# Side-chain replacements in a nanobody against PqqD

The target is coenzyme PQQ synthesis protein D (PqqD) from Clostridium.

Target sequence: METSKKISLETVIIQKTGLDTTNMDGEIVMMDIDRGKYYCFNEVGSRIWELIERKFSVRELIKVLLNEFEVDEKTCEDSVLIFLNRIYNEELISVV

Starting nanobody, numbered sequentially along the chain: EVQLVESGGGLVQTGDSLRLSCAASGSINGLFIMAWFRQAPGKQRELVARVIGAAPTKYADFAKVRFTISRDTAKQTVYLQMSSLRPEDTAVYYCAVSPFMDRYWGQGTQVTVSS

A model of the two together, with the target as the first chain:
């Protein structure tokens, strides 16, 4: 198991399969029954989740978010990378 | 970690206006959702309005006409302009900020509307 791997701008990512999700008050709620864990994404996190239903490079993902949200590029990159590394460590996404 | 401080609450009369402010400390950016919630005695906390970046994204039905959320992204502050206040608007109003999968709350500010 690689415990030090980090998501970077060039990384290609995708949702892991087998996660149950539902929409609850406009936010995605996700349950990993096998690990006994429960996740709730805000609207922006939910949009990222929807986009990575298919293979997506982080760089391409950021381009979409910059077009959809009022945020500067540096802030978007920093925030998204932190979020993606967190959900990668939670085993919610895979590196392709 | 983010700390939120609400201000601007108080006792007002039916028909009055109030402007609530919420100042955030810590790192906040435009991808974080900021919101106002309220909780009346004996009721569940309910969304009033929320904003992503500078764009309001949702208002509760009771707020759509009478309340306006706005955000100064440079100053890490969110506002709720309330007008035509009614006794049923009496509640503790909470500011919230939501990074992608977390939520932080302020301590709340009391708004009381008398007839």
């Amino acid at each position: 198991m690689e415990t030090s791997k980090k998501i970077s701008l060039e990384t290609v990512i995708i949702q892991k399969t087998g996660l149950d999700t539902t929409n609850m008050d406009g936010e995605i709620v996700m349950m990993d029954i096998d690990r006994g864990k429960y996740y709730c994404f805000n609207e922006v996190g939910s949009r990222i989740w929807e986009l990575i239903e298919r293979k997506f490079s982080v760089r391409e993902l950021i381009k979409v978010l910059l077009n959809e949200f009022e945020v500067d590029e540096k802030t978007c990159e920093d925030s998204v990378l932190i979020f993606l590394n967190r959900i990668y460590n939670e085993e919610l996404i895979s590196v392709v | 970690e983010v700390q939120l401080v609400e201000s601007g609450g108080g006792l007002v009369q039916t028909g009055d206006s109030l402007r609530l402010s919420c100042a955030a400390s810590g790192s906040i950016n435009g991808l974080f959702i900021m919101a106002w919630f309220r909780q009346a005695p004996g009721k569940q906390r309910e969304l009033v309005a929320r904003v992503i970046g500078a764009a309001p994204t949702k208002y509760a039905d009771f707020a759509k006409v009478r309340f306006t959320i706005s955000r100064d992204t440079a100053k890490q502050t969110v506002y709720l302009q309330m007008s035509s206040l009614r006794p049923e608007d009496t509640a503790v109003y909470y500011c919230a900020v939501s990074p992608f999968m977390d939520r932080y709350w302020g301590q709340g500010t009391q708004v009381t509307v008398s007839s």

All structures and binding effects described here were computed, and none should be taken as a laboratory result.

## Met101Arg

The first candidate changed the binder's Met101, in CDR3, which lay against target Tyr39, Phe41, Phe83, Arg86 and Ile87. It ranked worse than the starting design, which remained the current lead, and could not be placed reliably on the target. Arginine probably suited this site poorly because it brought a positive charge into mostly hydrophobic surroundings, next to another arginine.

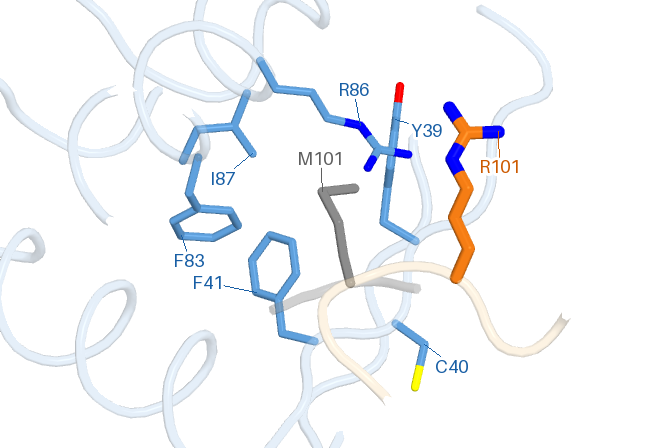
Met101Arg is overlaid on the earlier pose near target Tyr39, Phe41, Phe83 and Arg86, with the old side chain gray, the new one orange and target residues blue. Only one of the repeated predictions is pictured each time, with dashes for its possible hydrogen bonds; the text counts only contacts that most of the models share.

## Gly53Tyr, Phe100Asn and Met101Ile

Alongside Met101, this candidate replaced Gly53 in CDR2, which grazed target Glu70, and Phe100 in CDR3. Phe100 made a backbone-to-backbone hydrogen bond with target Asn42 and rested against target Val44, Gly45, Ile48, Ser79 and Phe83.

Predicted affinity decreased, and no dependable binding geometry emerged. Exchanging an aromatic ring for a small polar amide may have left a hydrophobic site underfilled, although the other replacements could also have contributed.

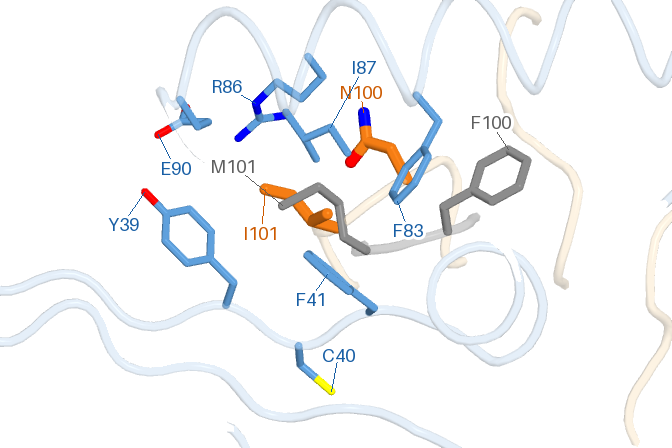
Met101Ile and Phe100Asn are shown with target Tyr39, Phe41, Phe83, Arg86 and Ile87.

## Leu31Val, Gly53Asp and Asp102Thr

Leu31 in CDR1 nestled among target Val44, Phe69, Val71 and Cys76. Gly53 sat beside target Glu70, and Asp102 in CDR3 formed a salt bridge with target Arg86.

The set was predicted to be deleterious and left the binder's position uncertain. Each replacement had a plausible cost: valine has less reach than leucine, aspartate could repel Glu70, and threonine cannot form a salt bridge.

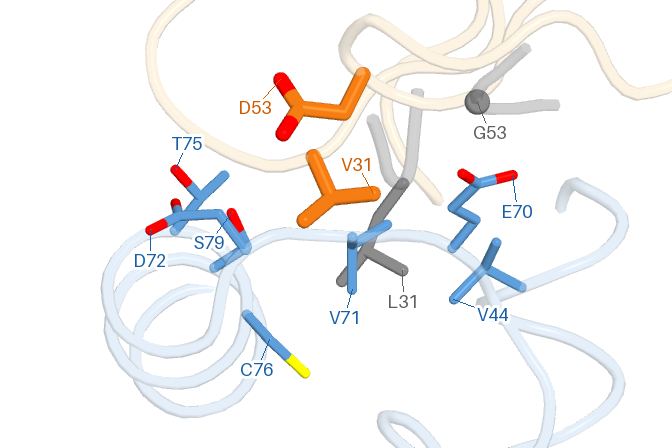
Leu31Val and Gly53Asp appear with target Val44, Glu70, Val71 and Cys76.

## Leu31Thr, Phe100Tyr and Arg103Glu

Here the two hydrophobic contacts at Leu31 and Phe100 were changed together with CDR3's Arg103, the salt-bridge partner of target Glu27.

The candidate ranked worse and had no well-defined pose. Charge reversal opposite Glu27 and a shorter, more polar residue at 31 were both possible causes. Tyrosine retained the aromatic ring, and its own effect could not be separated out.

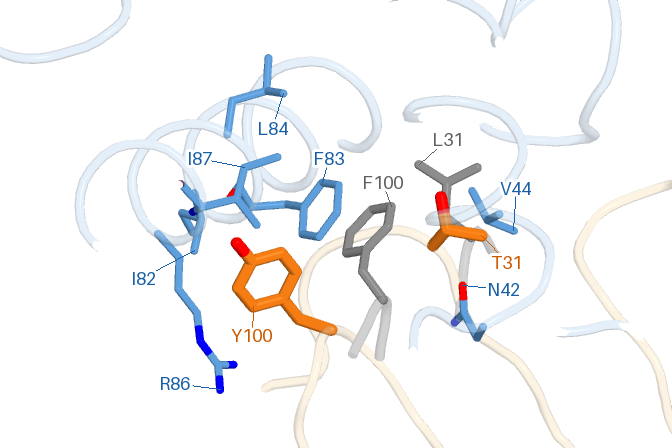
Phe100Tyr and Leu31Thr are superimposed on the earlier pose, with target Asn42, Val44 and Phe83.

## Asn29Asp, Ser98Val and Asp102Glu

Asn29 in CDR1 touched target Thr75 and hydrogen-bonded to target Ser79. Ser98 in CDR3 bonded through its backbone to target Asn42, while Asp102 paired with target Arg86.

Together the replacements were predicted to be neutral, so the current lead was kept. Asp29 made no lasting contact, but Val98 preserved the backbone bond and Glu102 the salt bridge. This suggested that the Asn29 contacts were dispensable and that either acidic residue could serve at 102.

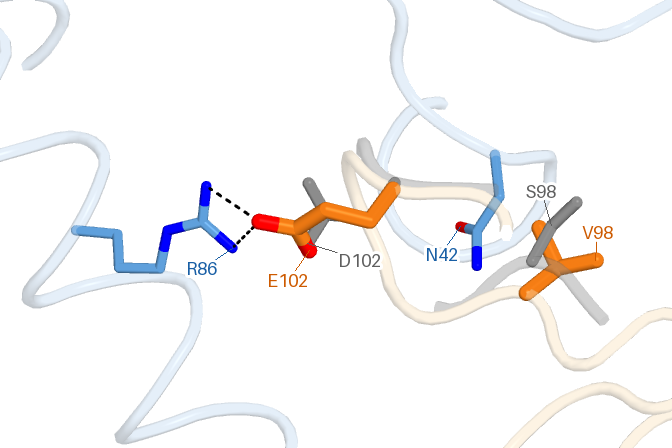
Ser98Val and Asp102Glu are drawn with target Asn42 and Arg86.

## Leu31Phe, Ile33Phe and Asp102Phe

Phenylalanine replaced Leu31 at the hydrophobic patch around target Val44, Ile33 of CDR1 against target Asn42 and Glu43, and Asp102 opposite target Arg86.

The modelled interaction got weaker, with no convincing arrangement of the complex. The rigid rings may have crowded sites fitted to smaller side chains, and the charge at 102 was gone as well.

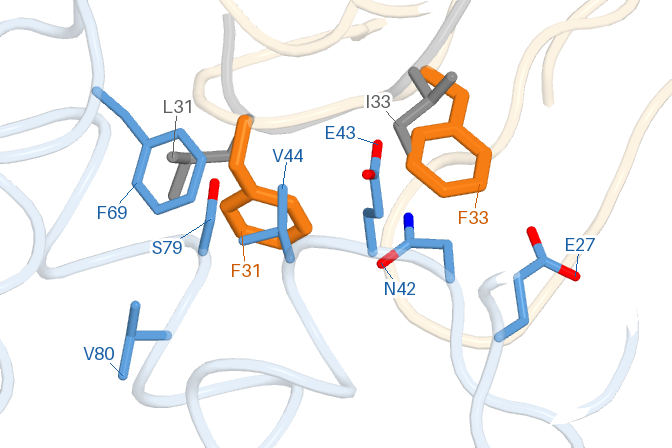
Leu31Phe and Ile33Phe are laid over the earlier pose near target Asn42, Glu43, Val44 and Phe69.

## Phe32Leu, Ser98Asn and Asp102Pro

Phe32 in CDR1 only brushed target Ser79, whereas Ser98 and Asp102 made polar contacts with target Asn42 and Arg86, respectively.

This combination ranked worse, and its placement was unresolved. Proline removed the negative charge and restricted the backbone, so it may have disturbed CDR3, though it was not tested alone.

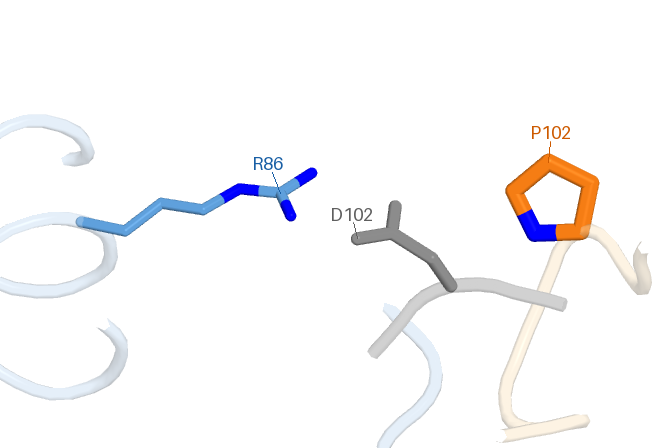
Asp102Pro is overlaid on the earlier pose beside target Arg86.

## Leu31Ala, Gly53Pro and Asp102Lys

These replacements affected the binder's contacts with the target's Val44 patch, Glu70 and Arg86, in that order.

Predicted affinity fell, and the model gave no trustworthy pose. Alanine probably left empty space, proline may have strained CDR2, and lysine put like charges together.

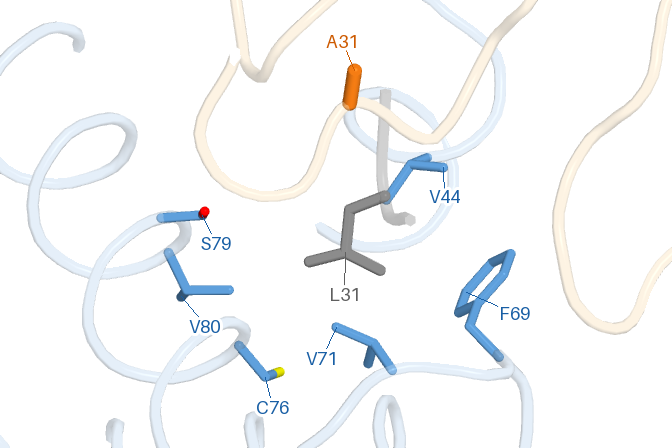
Leu31Ala is shown on the earlier pose among target Val44, Phe69, Val71 and Cys76.

## Leu31Met

This candidate changed only Leu31, the neighbor of target Val44, Phe69, Val71 and Cys76. It ranked about the same and was not carried forward.

Methionine kept most of those partners but touched target Leu65 in place of Phe69. A flexible hydrophobic side chain of similar volume apparently filled the site about equally well.

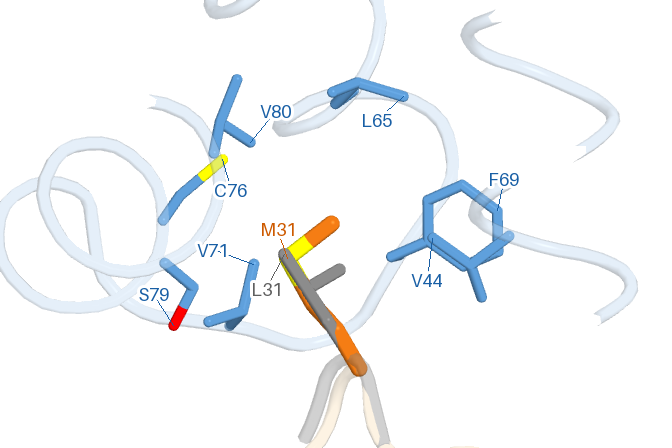
Leu31Met is shown with target Val44, Leu65, Phe69, Val71 and Cys76.

## Ser98Gly, Phe100Leu and Arg103Pro

All these replacements lay in CDR3, where Ser98 and Phe100 bonded to target Asn42, the Phe100 ring met the target's helices, and Arg103 paired with target Glu27.

The modelled interaction weakened, and no contacts could be assigned reliably. Glycine and proline may have altered the loop's shape, while both the ring and the positive charge were lost.

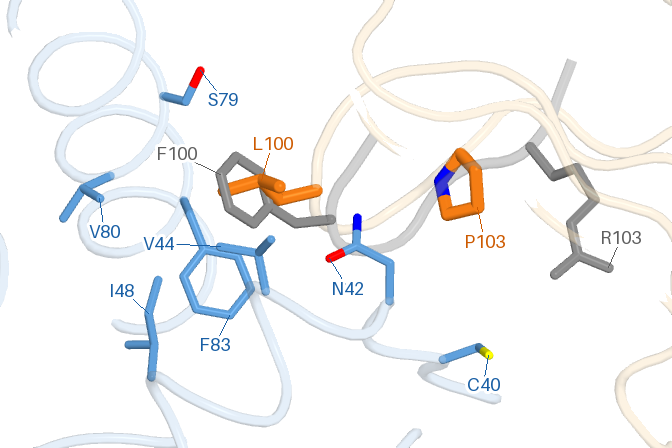
Phe100Leu and Arg103Pro appear with target Asn42, Val44, Ile48 and Phe83.

## Asp102Lys

Lysine alone replaced the aspartate that paired with target Arg86. The change was predicted to be deleterious, and the binder lacked a settled position.

Charge reversal here was therefore sufficient to lower the ranking. Given the earlier tolerance of glutamate, the likely reason was that attraction to Arg86 had become repulsion.

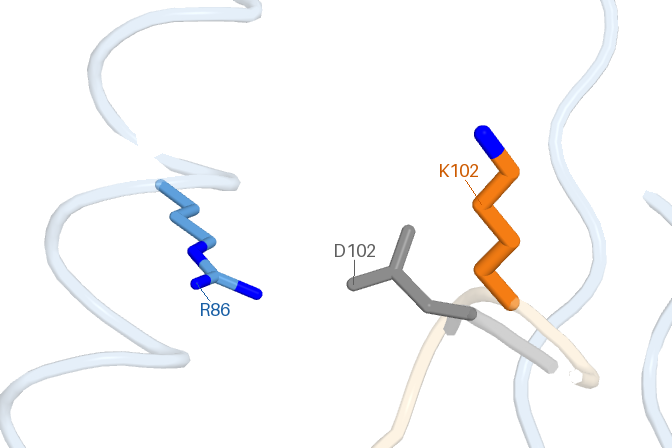
Asp102Lys is drawn beside target Arg86.

## Asn29Arg, Ala54Lys and Met101Trp

Asn29 contacted target Thr75 and Ser79, Ala54 in CDR2 lightly touched target Glu70, and Met101 occupied the site between target Phe41 and Phe83.

The candidate ranked worse, without a credible pose. Tryptophan may have been too bulky for the methionine site, but the added positive charges could not be ruled out.

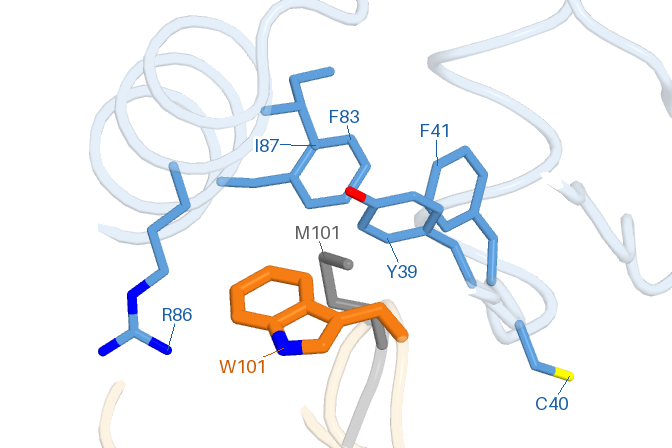
Met101Trp is shown with target Tyr39, Phe41, Phe83, Arg86 and Ile87.

## Leu31Val, Asp102Thr and Arg103Thr

Leu31 lay against the target's Val44 patch, and Asp102 and Arg103 paired with target Arg86 and Glu27.

Predicted affinity decreased, leaving the starting design as the current lead. The complex was again poorly defined, plausibly because both CDR3 salt bridges were removed along with some hydrophobic bulk.

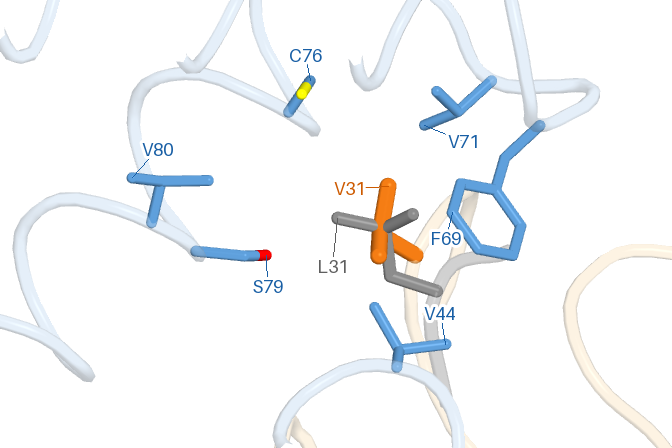
Leu31Val appears among target Val44, Phe69, Val71 and Cys76.

## Pro99Leu

Pro99 in CDR3 hydrogen-bonded through its backbone to target Asn42. With leucine there, the modelled interaction got much stronger, and this candidate became the current lead.

Leu99 itself only skimmed target Asn42 and Ser79. Elsewhere, binder Ile33 gained contact with target Val44, and binder Ala54 settled against target Glu70 with a backbone-to-backbone hydrogen bond, while binder Ile52 lost contact with target Glu43. Removing proline's constraint may have let the loops seat better, since leucine's own contacts explained little.

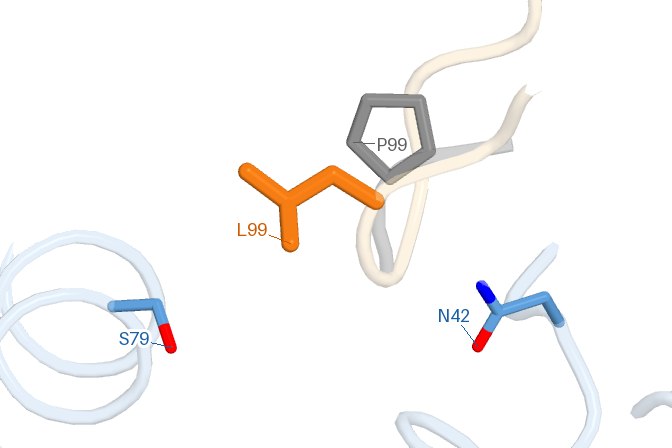
Pro99Leu is shown with target Asn42 and Ser79.

## Ala55Ser

In the current lead, Ala55 of CDR2 rested against target Glu70. The serine candidate ranked far worse and was dropped.

Ser55 nevertheless hydrogen-bonded to Glu70, and binder Ile52 regained contact with target Glu43. These contacts did not explain the decline, a reminder that an added hydrogen bond need not improve a design.

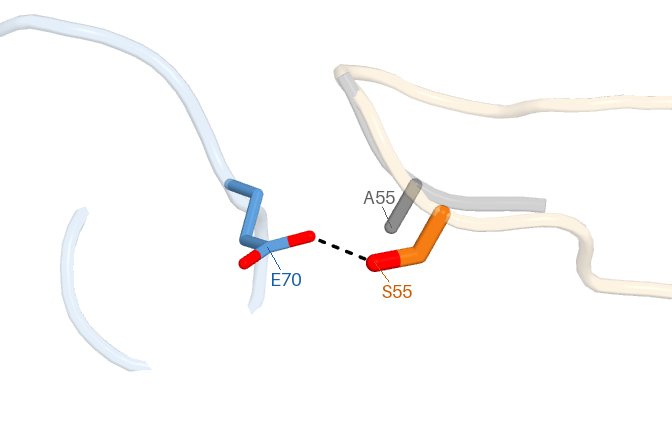
Ala55Ser is drawn next to target Glu70.

## Arg50Lys, Met101Ala and Arg103Ser

Arg50 in CDR2 and Arg103 formed salt bridges with target Glu43 and Glu27, respectively, and Met101 touched target Tyr39, Phe41, Phe83 and Arg86.

Predicted affinity decreased sharply, so the current lead stood. Lys50 kept its salt bridge, but Ala101 reached only Phe41 and Ser103 had no stable partner. Binder Leu31 also lost a backbone bond to target Ser79, and binder Ala55 left target Glu70. The two shortened CDR3 side chains were the likeliest causes.

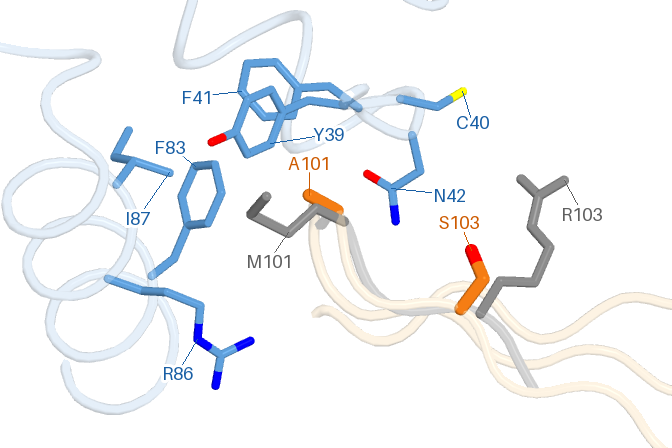
Met101Ala and Arg103Ser are shown with target Tyr39, Phe41, Phe83 and Arg86.

## Asn29Phe, Pro56Asn and Leu99Gln

By this stage Asn29 had no persistent target contact, and neither did Pro56 in CDR2. Leu99 grazed target Asn42 and Ser79.

The combination was predicted to be beneficial and became the current lead. Phe29 lay against target Asp78 and Ser79, while Asn56 touched target Phe69 and hydrogen-bonded to the backbone of target Glu68. Gln99 remained as peripheral as leucine. Binder Leu31 gained contacts with target Leu65 and Cys76, although binder Ala55 and Phe100 lost theirs with target Glu70 and Gly45. Recruiting idle positions may have helped, but no single replacement could be credited.

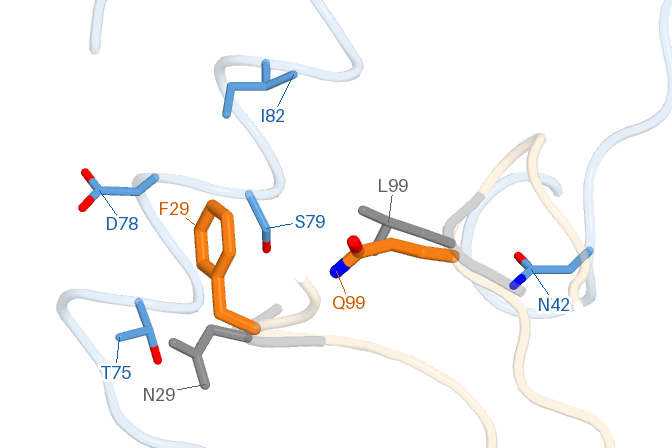
Asn29Phe and Leu99Gln appear with target Asn42, Asp78 and Ser79.

## Phe32Ser, Ala55Ser and Phe100Tyr

Neither Phe32 nor Ala55 now touched the target consistently. Phe100 bonded to target Asn42 and lay among target Val44, Ile48, Ser79, Val80 and Phe83.

Predicted affinity increased, and all three replacements passed into the current lead. Tyr100 kept the backbone pairing and most of the ring contacts, adding a hydrogen bond to Ser79. Ser55 bonded to target Glu70, Ser32 made no steady contact, and binder Asn56 lost its bond to target Glu68.

Tyrosine may have suited a hydrophobic site with a polar edge, but its effect was not isolated. Ala55Ser had ranked far worse alone, so either its effect depended on context or its companions outweighed it.

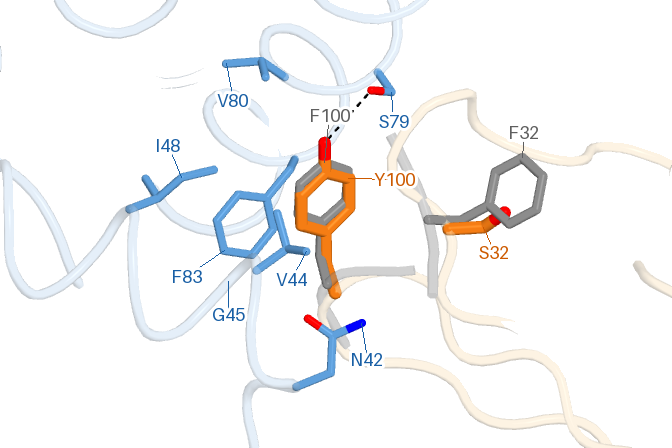
Phe100Tyr and Phe32Ser are drawn with target Asn42, Val44, Ile48, Ser79 and Phe83.

## Gly53Ala

Gly53 made only glancing contact with target Glu70. The alanine candidate ranked better and took over as the current lead.

Ala53 lightly touched target Phe69 as well as Glu70. Such marginal contacts explained little, but a methyl group may have steadied CDR2 without the bulk, charge or ring constraint of the residues tried earlier.

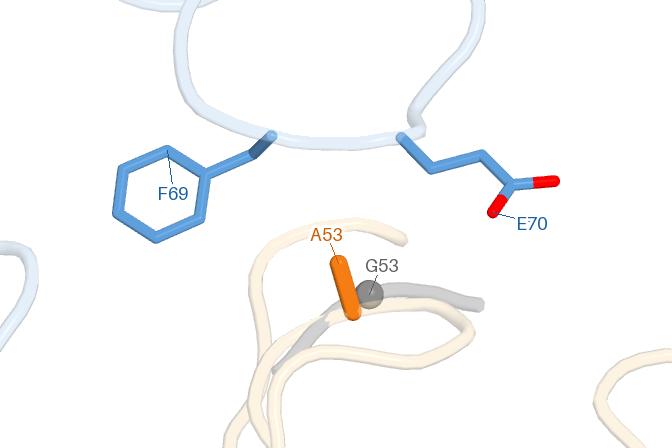
Gly53Ala is shown beside target Phe69 and Glu70.

## The resulting design

The best design overall carried Asn29Phe, Phe32Ser, Gly53Ala, Ala55Ser, Pro56Asn, Pro99Gln and Phe100Tyr. It ranked far better than the starting nanobody, and its interface was predicted with confidence.

Final sequence: EVQLVESGGGLVQTGDSLRLSCAASGSIFGLSIMAWFRQAPGKQRELVARVIAASNTKYADFAKVRFTISRDTAKQTVYLQMSSLRPEDTAVYYCAVSQYMDRYWGQGTQVTVSS

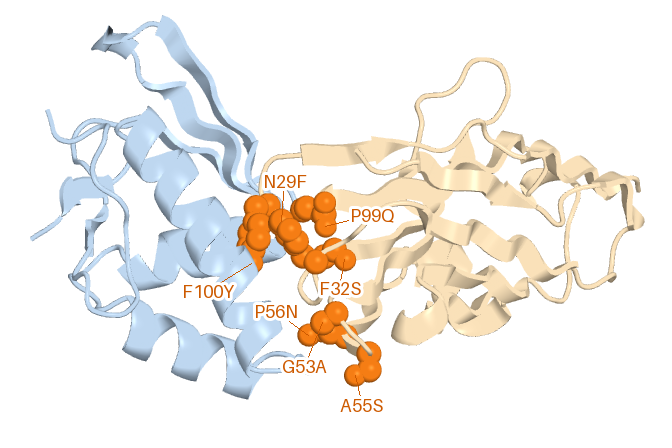
The final complex is shown with the target pale blue, the binder pale orange and the side chains that differ from the start as orange spheres.

## What this target wants from a binder

The predictions favored a hydrophobic center built from binder positions 31, 100 and 101. Leucine or methionine suited 31, near target Val44 and Val71. Phenylalanine or tyrosine suited 100, between target Val44 and Phe83, and methionine suited 101, beside target Tyr39 and Phe41. Binder Ile33 and Ile52 added contacts around target Glu43 and Val44, and the backbone at binder 98 and 100 bonded to target Asn42.

Around this center, the favored designs had complementary charges: an acidic residue at binder 102 for target Arg86, and binder Arg50 and Arg103 for target Glu43 and Glu27. In the final model, binder Lys58 also paired with target Asp25. Alanine was preferred to glycine at 53, and the best design placed binder Phe29 against target Ser79 and Ile82.

The clearest things to avoid, according to single replacements, were proline at 99 and positive charge at 101 or 102, while serine at 55 remained a doubtful choice. Shortening the central side chains or giving up the CDR3 salt bridges was also disfavored, though that evidence came mostly from combined replacements.